An arginine on a highly basic loop is the landmark of this site, with both chains of the starting antibody Fv gathered around it. The target is the H/ACA RNA-protein complex protein Gar1 from a Hadesarchaea archaeon, possibly a single domain of it. Every structure and binding outcome here is computed rather than measured.

Target sequence: MKILGKVLHKGSKGLIIKCTFVPKLGKPVFDGRKRRVGEISDIFGPTTEPYAVIKTASEIDPSNLLGSTIYYEEEGVEKRRK

Starting Fv: VH: EVQLQESGPSLVKPSQTLSLTCSVTGDSITNDAWSWIRKFPGNKLEYMGYIDLDGKTYYHPSLKSRISITRDTSKNQYYLQLNSVTTEDTATYYCASSLLDVWGAGTTVTVSS VL: DIVLTQSPATLSVTPGDSVSLSCRASQSVGSFLHWYQQKSHESPRLLIKYASTLESGIPSRFSGSGSGTDFTLSINSVETEDFGMYFCQQDYSTSYTFGGGTKLEIK

Predicted structure:
């Protein structure tokens, strides 16, 4: 897991995150307890300052994620379970 | 393959502090959140708390005054301290990953005078 | 705390029978409900995550269904290795809770 970024605010299509790297569309994202809280639905901004839109899982109140750190599973990491 | 192993005393006297260590191998402790769970006689499971990816802790409210969970990233270990134990704290203690998909073997702790 | 109520407490079956185990939450947990098996002298083993997703390496005779407050673990054609305790667990809240368990035993 690596830090994708912190949730800046709620947009019309989902939560807006200022990313530390350019993520991939459709990938799941996680909270600090590694719970799956949504997926990347859009990416925008310059490559030196990328932003992502997170479509939150329907069970999650998006306002509870404001200001929190969002995590991204690193590419090439297979299942670490048996 | 991620593996977890509990270590610590099997016998603790009432009013003492129970201290357990979980050693993690096969991954860095900073790549997950880590939990402590206990199983009482009679097969009841109680979730005790976790330390998250940021090193922040969450404790079950019934234990909040007595529990501490910490980690040492240089040793790849995390710890449970439970203060002021009573015989009702007699249980098998497990460490586990946050998704509870990887568990240690468990260590039985008896609290007896 | 979110209370998870499992029923029945004990289920006695013959190998080859198909069974369903119930877990009811005191409030909605969405799909944040997971199922575990624990055999005697072993650690719990994750079977089903997020209500219905089969964990890698778990036999396909196990399945899960439900959302919100009512959840079911199903075992199609019970095998002798399936006897033991079954627990549901929610991680919707930061105060994770377990159900009281269902004992699956040989008739």

Numbering runs sequentially along each chain, not by an antibody scheme. Binder residues are marked VH or VL, and unmarked residues belong to Gar1. The landmark is Arg33, followed by Lys34, Arg35 and Arg36. Nearby lie Glu59, Ile60, Tyr71 on a strand, and a basic tail from Arg80 to Lys82. Each round is compared with the parent, the best design up to that point.

## Round 1: VH Ser98

VH p.Ser98Gly removes a CDR-H3 hydroxyl that hydrogen bonds to the backbone of Arg33. Predicted affinity is essentially unchanged, and the parent stays. Glycine only grazes Arg33, so that bond seems to contribute little in the starting design.

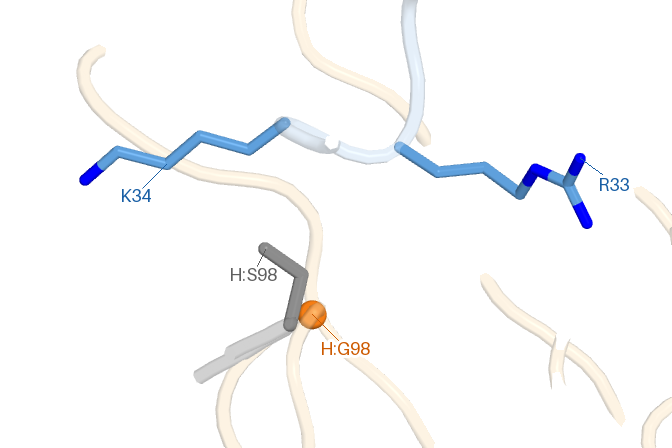
VH p.Ser98Gly beside Arg33 and Lys34, with the old side chain gray, the new one orange and target residues blue. In every panel, a dashed line is a polar contact in that particular model; the discussion ignores those that don't recur across predictions.

## Round 2: VH Tyr50, VL Glu55 and Asp91

VH p.Tyr50Arg replaces a CDR-H2 ring lying against Arg33, VL p.Glu55Asp shortens the CDR-L2 salt-bridge partner of Arg81, and VL p.Asp91Thr alters a CDR-L3 residue that brushes Arg33 and Arg35. The calculation strongly disfavors the set, which is dropped. No reliable binding pose emerges. Adding positive charge and removing an acid beside these arginines is a plausible cause, though the changes cannot be separated.

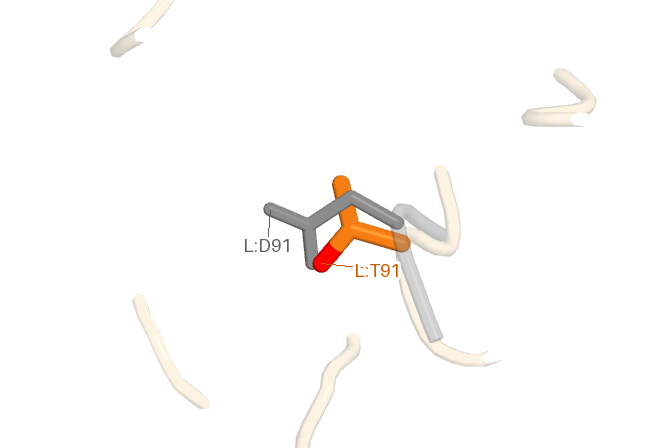
VL p.Asp91Thr, superposed on the parent's pose, with no target residue near enough to draw.

## Round 3: VH Asn31 and Asp32, VL Tyr92

In CDR-H1, VH p.Asn31Trp enlarges a residue in light contact with Met1 and Lys34, while VH p.Asp32Tyr replaces the acid paired with Lys34 and Arg80. VL p.Tyr92Glu changes a CDR-L3 residue whose backbone bonds to Arg35. The variant scores far below the parent and is discarded. Its placement on Gar1 is uncertain. Lost salt bridges and crowding by the new rings could both contribute.

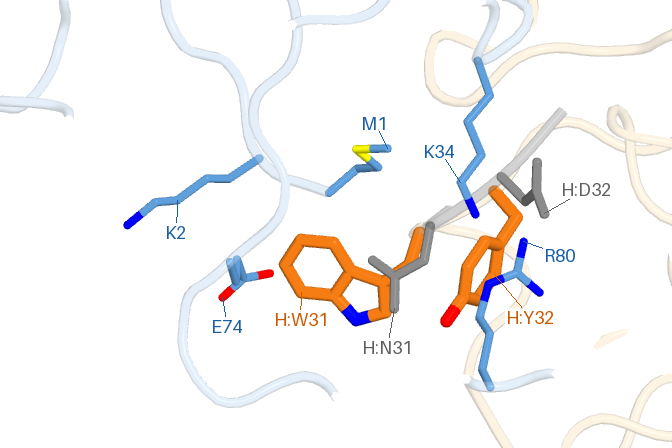
VH p.Asp32Tyr and p.Asn31Trp, overlaid on the parent's pose, near Met1, Lys34 and Arg80.

## Round 4: VH Leu99

VH p.Leu99Met exchanges a CDR-H3 leucine that just reaches Lys34. The calculation rates the two about equally, so leucine remains. Methionine makes the same marginal contact, suggesting that either hydrophobic shape suits this spot.

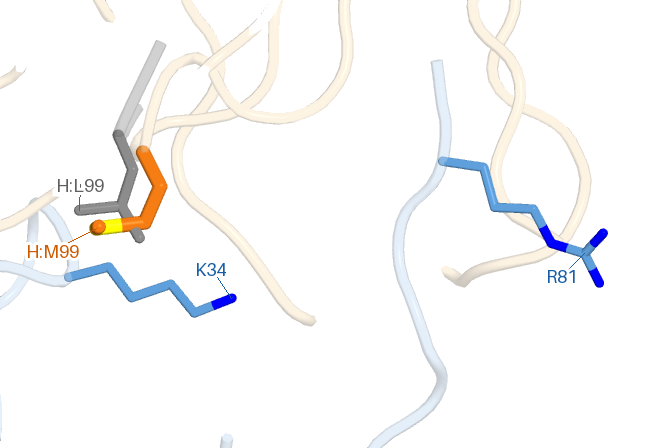
VH p.Leu99Met with Lys34 and Arg81.

## Round 5: VH Leu53

VH p.Leu53Gln changes a CDR-H2 residue that rests against Gly32 and Tyr71 and shares a main-chain hydrogen bond with Gly32. Predicted affinity is far lower, and leucine is kept. The model no longer settles on a pose. Glutamine could make the same main-chain bond, so the likely loss is nonpolar packing against the tyrosine ring and the exposed glycine.

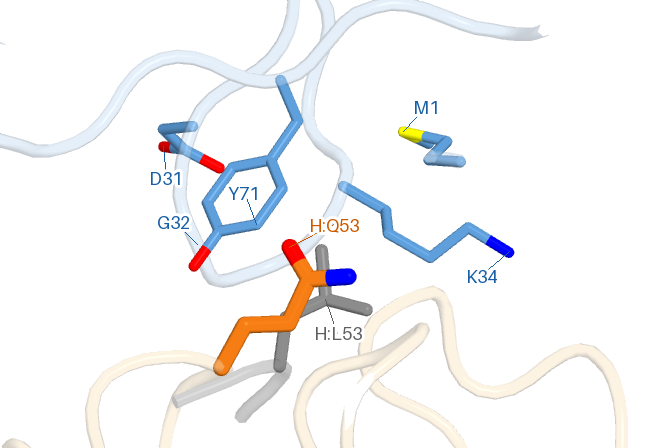
VH p.Leu53Gln among Asp31, Gly32, Lys34 and Tyr71.

## Round 6: VH Asp32 and Val102, VL Thr94

VH p.Asp32Ile puts a hydrocarbon in place of the acid bridging Lys34 and Arg80. With it come VH p.Val102Gln in CDR-H3 and VL p.Thr94Gln in CDR-L3, where the old residues skim Arg81 and Arg33, respectively. Together they are computed to be very unfavorable and are not retained. No trustworthy pose results. As in round 3, the missing VH Asp32 charge is a suspect, but neither round isolates it.

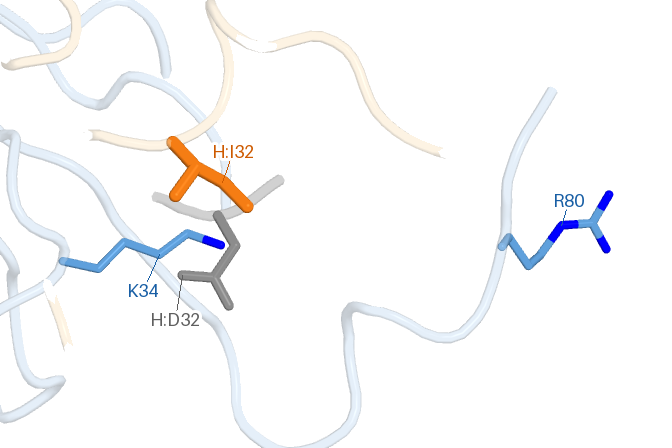
VH p.Asp32Ile beside Lys34 and Arg80.

## Round 7: VH Asn31, Asp52 and Thr57

VH p.Asn31Asp adds an acid at the edge of Met1 and Lys34. In CDR-H2, VH p.Asp52Met replaces a residue lying against Gly32, and VH p.Thr57Ile changes one with no persistent target contact. This variant is expected to be a stronger binder and becomes the parent.

VH Met52 packs against both Gly32 and Arg33, whereas VH Asp31 only grazes Met1 and VH Ile57 stays off the target. Elsewhere, VH Val102 settles against Arg81 and the VL Asp91 backbone bonds to Arg35. Hydrogen bonds from VH Asp54 to Tyr71 and from VH Ser98 to Arg33 disappear. Methionine may help by covering the arginine's aliphatic stem, but the credit belongs to the set.

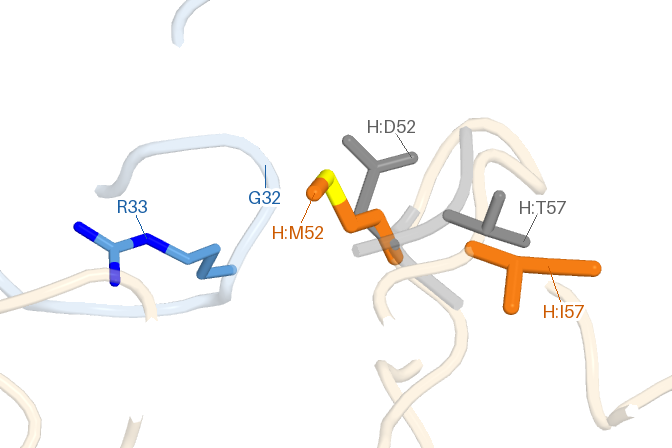
VH p.Asp52Met and p.Thr57Ile, shown with Gly32 and Arg33.

## Round 8: VH Ala33

VH p.Ala33Val enlarges a CDR-H1 residue that, in the current parent, only brushes Gly32 and Arg33. Predicted affinity is much higher, and the change is carried forward. Valine packs against Arg33, and VH Ser98 gains a hydrogen bond to Lys34. The added methyl groups probably fill a gap beside the arginine, which may seat the whole loop more snugly.

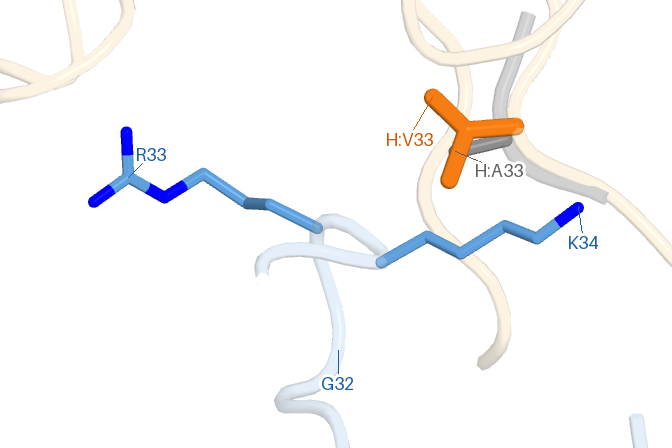
VH p.Ala33Val next to Gly32, Arg33 and Lys34.

## Round 9: VH Ser97, VL Ser31 and Tyr96

VH p.Ser97Asn alters a CDR-H3 residue without lasting contact, VL p.Ser31Thr modifies the CDR-L1 hydrogen-bond partner of Glu59, and VL p.Tyr96Trp enlarges a CDR-L3 ring pressed against Arg33. The combination scores below the parent, which stands.

VL Thr31 keeps the Glu59 bond and adds one from its backbone. VH Asp31 also bonds to Met1, and VL Thr94 packs against Arg33. However, VL Trp96 hardly meets Arg33, and VL Asp91 loses its hold on Arg33 and Arg35. The larger ring may disturb CDR-L3 by more than the new contacts repay.

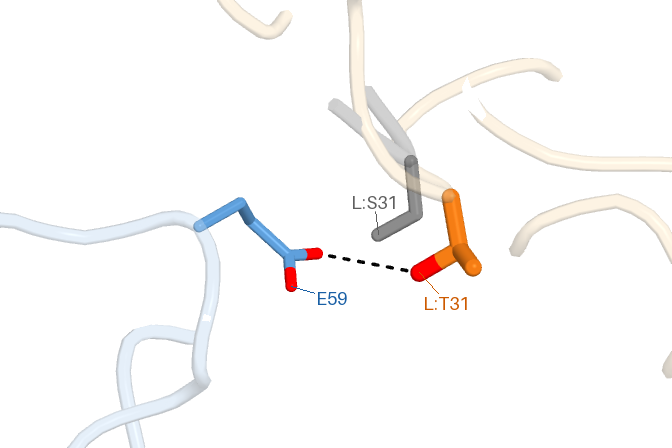
VL p.Ser31Thr beside Glu59.

## Round 10: VL Thr94

VL p.Thr94Asn changes a residue on the fringe of Arg33. It is computed to be roughly neutral and is not adopted. Asparagine does hydrogen bond to Arg33, but an exposed bond of this kind may merely replace one made with water.

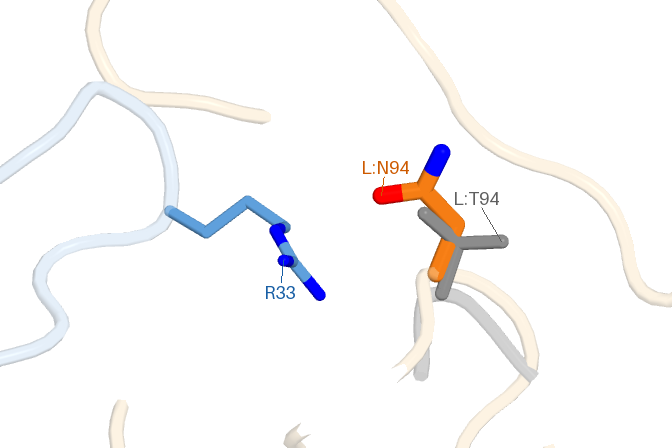
VL p.Thr94Asn beside Arg33.

## Round 11: VH Tyr50, VL Lys49 and Tyr50

VH p.Tyr50Asn removes a ring from Arg33. VL p.Tyr50Gly removes a CDR-L2 ring that now lies against Arg36 and bonds to its backbone, and VL p.Lys49Thr changes a framework neighbor with no stable contact. A much weaker binder is expected, so the parent is kept. No convincing pose is found. Tyrosine rings pair well with flat, charged guanidinium groups, and losing both is a likely cause.

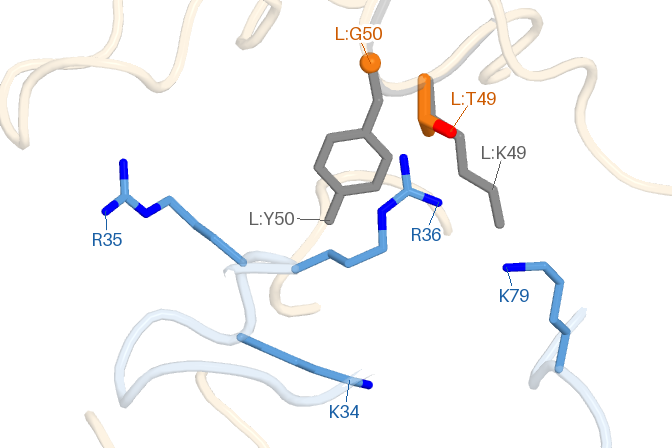
VL p.Tyr50Gly and p.Lys49Thr, superposed on the parent's pose, near Lys34, Arg35, Arg36 and Lys79.

## Round 12: VL Phe32, Tyr50 and Thr94

VL p.Phe32Leu replaces the CDR-L1 ring that packs against Arg35, Glu59 and Ile60. VL p.Tyr50Gln replaces the partner of Arg36, and VL p.Thr94Ser trims a residue at the edge of Arg33. Predicted affinity is lower, and none is kept.

Leucine only skims Arg35, glutamine finds no steady partner, and serine remains marginal. The VH Ser98 bond to Lys34, the VL Ser31 bond to Glu59 and VL Asp91 packing on Arg35 also go. The new side chains seem unable to cover the surface that the rings did.

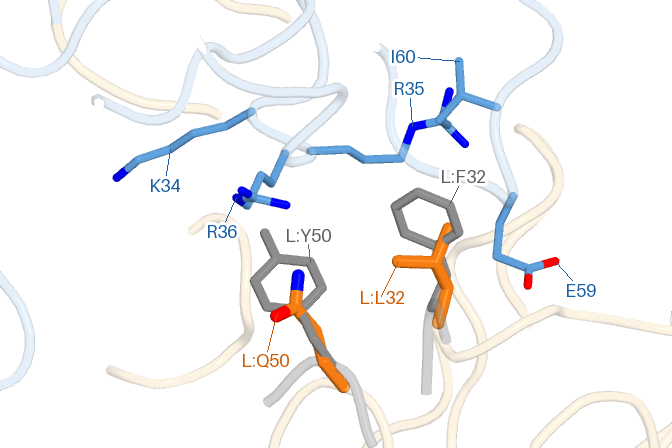
VL p.Phe32Leu and p.Tyr50Gln with Arg35, Arg36, Glu59 and Ile60.

## Round 13: VH Val102, VL Ser31 and Phe32

VH p.Val102Leu lengthens a residue now loosely touching Arg80, Arg81 and Lys82. VL p.Ser31Arg replaces the hydroxyl bonded to Glu59, and VL p.Phe32Gly deletes the ring against Arg35, Glu59 and Ile60. These changes are strongly disfavored by the calculation and set aside.

The pose shifts. VH Leu102 grazes only Lys82, VL Gly32 has no lasting contact, and VL Arg31 forms no salt bridge with Glu59. VL Tyr50 leaves Arg36, and VH Ser98 loses its Lys34 bond. The phenyl ring may have been bracing this side of the interface.

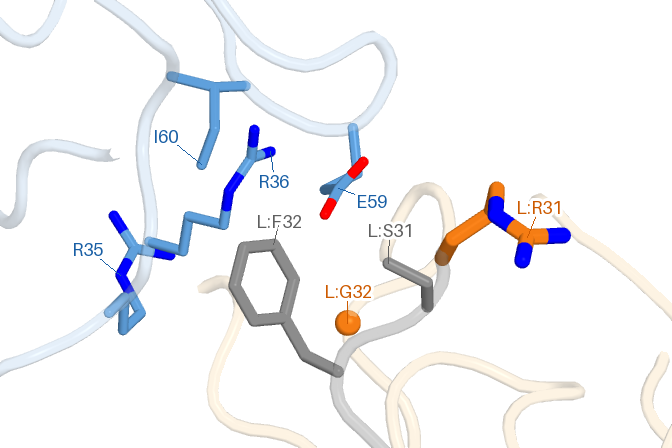
VL p.Phe32Gly and p.Ser31Arg with Arg35, Arg36, Glu59 and Ile60.

## Round 14: VL Glu55, Asp91 and Thr94

VL p.Glu55Ile removes the salt-bridge partner of Arg81. VL p.Asp91Ile replaces a residue that packs against Arg35 and bonds through its backbone to Arg33 and Arg35. VL p.Thr94Lys changes a light contact with Arg33. The result is computed to be unfavorable, leaving the parent in place.

The Fv docks differently, with VL Ile91 brushing Thr47, VL Lys94 brushing Pro46 and Thr48, and VL Ile55 unengaged. Losing acids while gaining a lysine probably makes the basic loop less attractive.

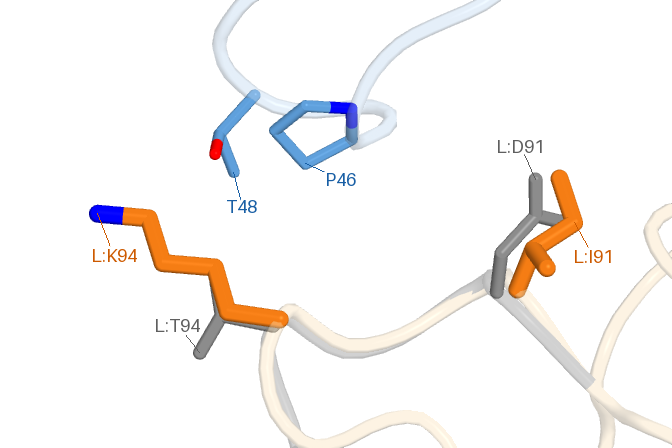
VL p.Asp91Ile and p.Thr94Lys near Pro46 and Thr48, with the parent overlaid on the variant's pose.

## Round 15: VH Met52, VL Phe32 and Tyr50

VH p.Met52His replaces a side chain packed against Arg33. VL p.Phe32Met and VL p.Tyr50Val replace the rings at Arg35 and Arg36, respectively. The variant scores far below the parent and is dropped. Its pose is too uncertain to interpret. Packing around all these arginines changes at once, so no single substitution can be blamed.

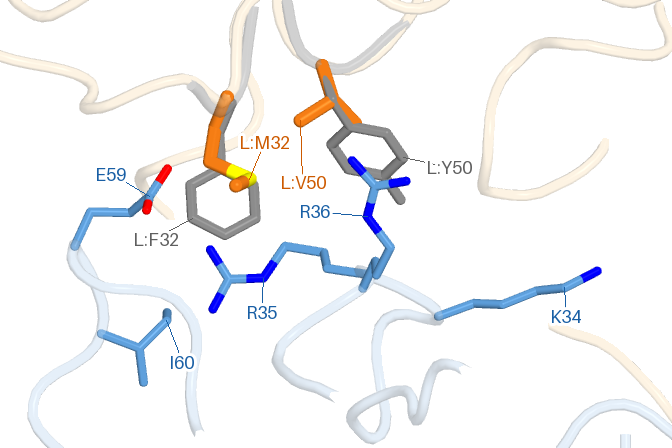
VL p.Phe32Met and p.Tyr50Val, laid over the parent's pose, with Arg35, Arg36, Glu59 and Ile60.

## The resulting design

The best design comes from round 8 and carries VH p.Asn31Asp, p.Ala33Val, p.Asp52Met and p.Thr57Ile, with VL unchanged. Its predicted affinity is far higher than the starting design's, and the modelled interface is moderately confident.

Final Fv: VH: EVQLQESGPSLVKPSQTLSLTCSVTGDSITDDVWSWIRKFPGNKLEYMGYIMLDGKIYYHPSLKSRISITRDTSKNQYYLQLNSVTTEDTATYYCASSLLDVWGAGTTVTVSS VL: DIVLTQSPATLSVTPGDSVSLSCRASQSVGSFLHWYQQKSHESPRLLIKYASTLESGIPSRFSGSGSGTDFTLSINSVETEDFGMYFCQQDYSTSYTFGGGTKLEIK

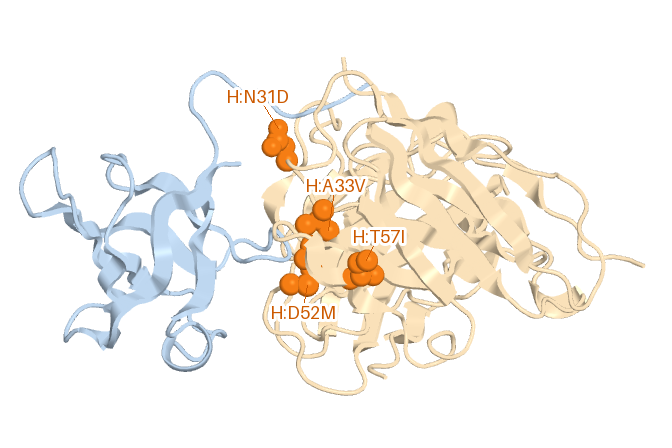
The whole final complex, with Gar1 pale blue, the Fv pale orange and side chains that differ from the start as orange spheres.

## What Gar1 wants from a binder

The predictions favor enclosing Arg33 with nonpolar and aromatic side chains: VH Val33, VH Met52, VH Tyr50 and VL Tyr96, supported by main-chain bonds from VL positions 91 to 93. The clearest evidence, from single changes, supports valine over alanine at VH 33 and leucine over glutamine at VH 53, against Gly32 and Tyr71.

Combined changes suggest keeping rings at VL Phe32 for Arg35 and Ile60 and at VL Tyr50 for Arg36. They also favor acids at VH Asp32 for Lys34, VL Glu55 for Arg81 and VL Asp91 beside Arg35, with a small hydroxyl at VL 31 facing Glu59.

The calculations argue against stripping these rings or acids, and every set that adds an arginine or lysine scores lower. Extra peripheral hydrogen bonds show no predicted benefit, whereas closer packing around Arg33 does.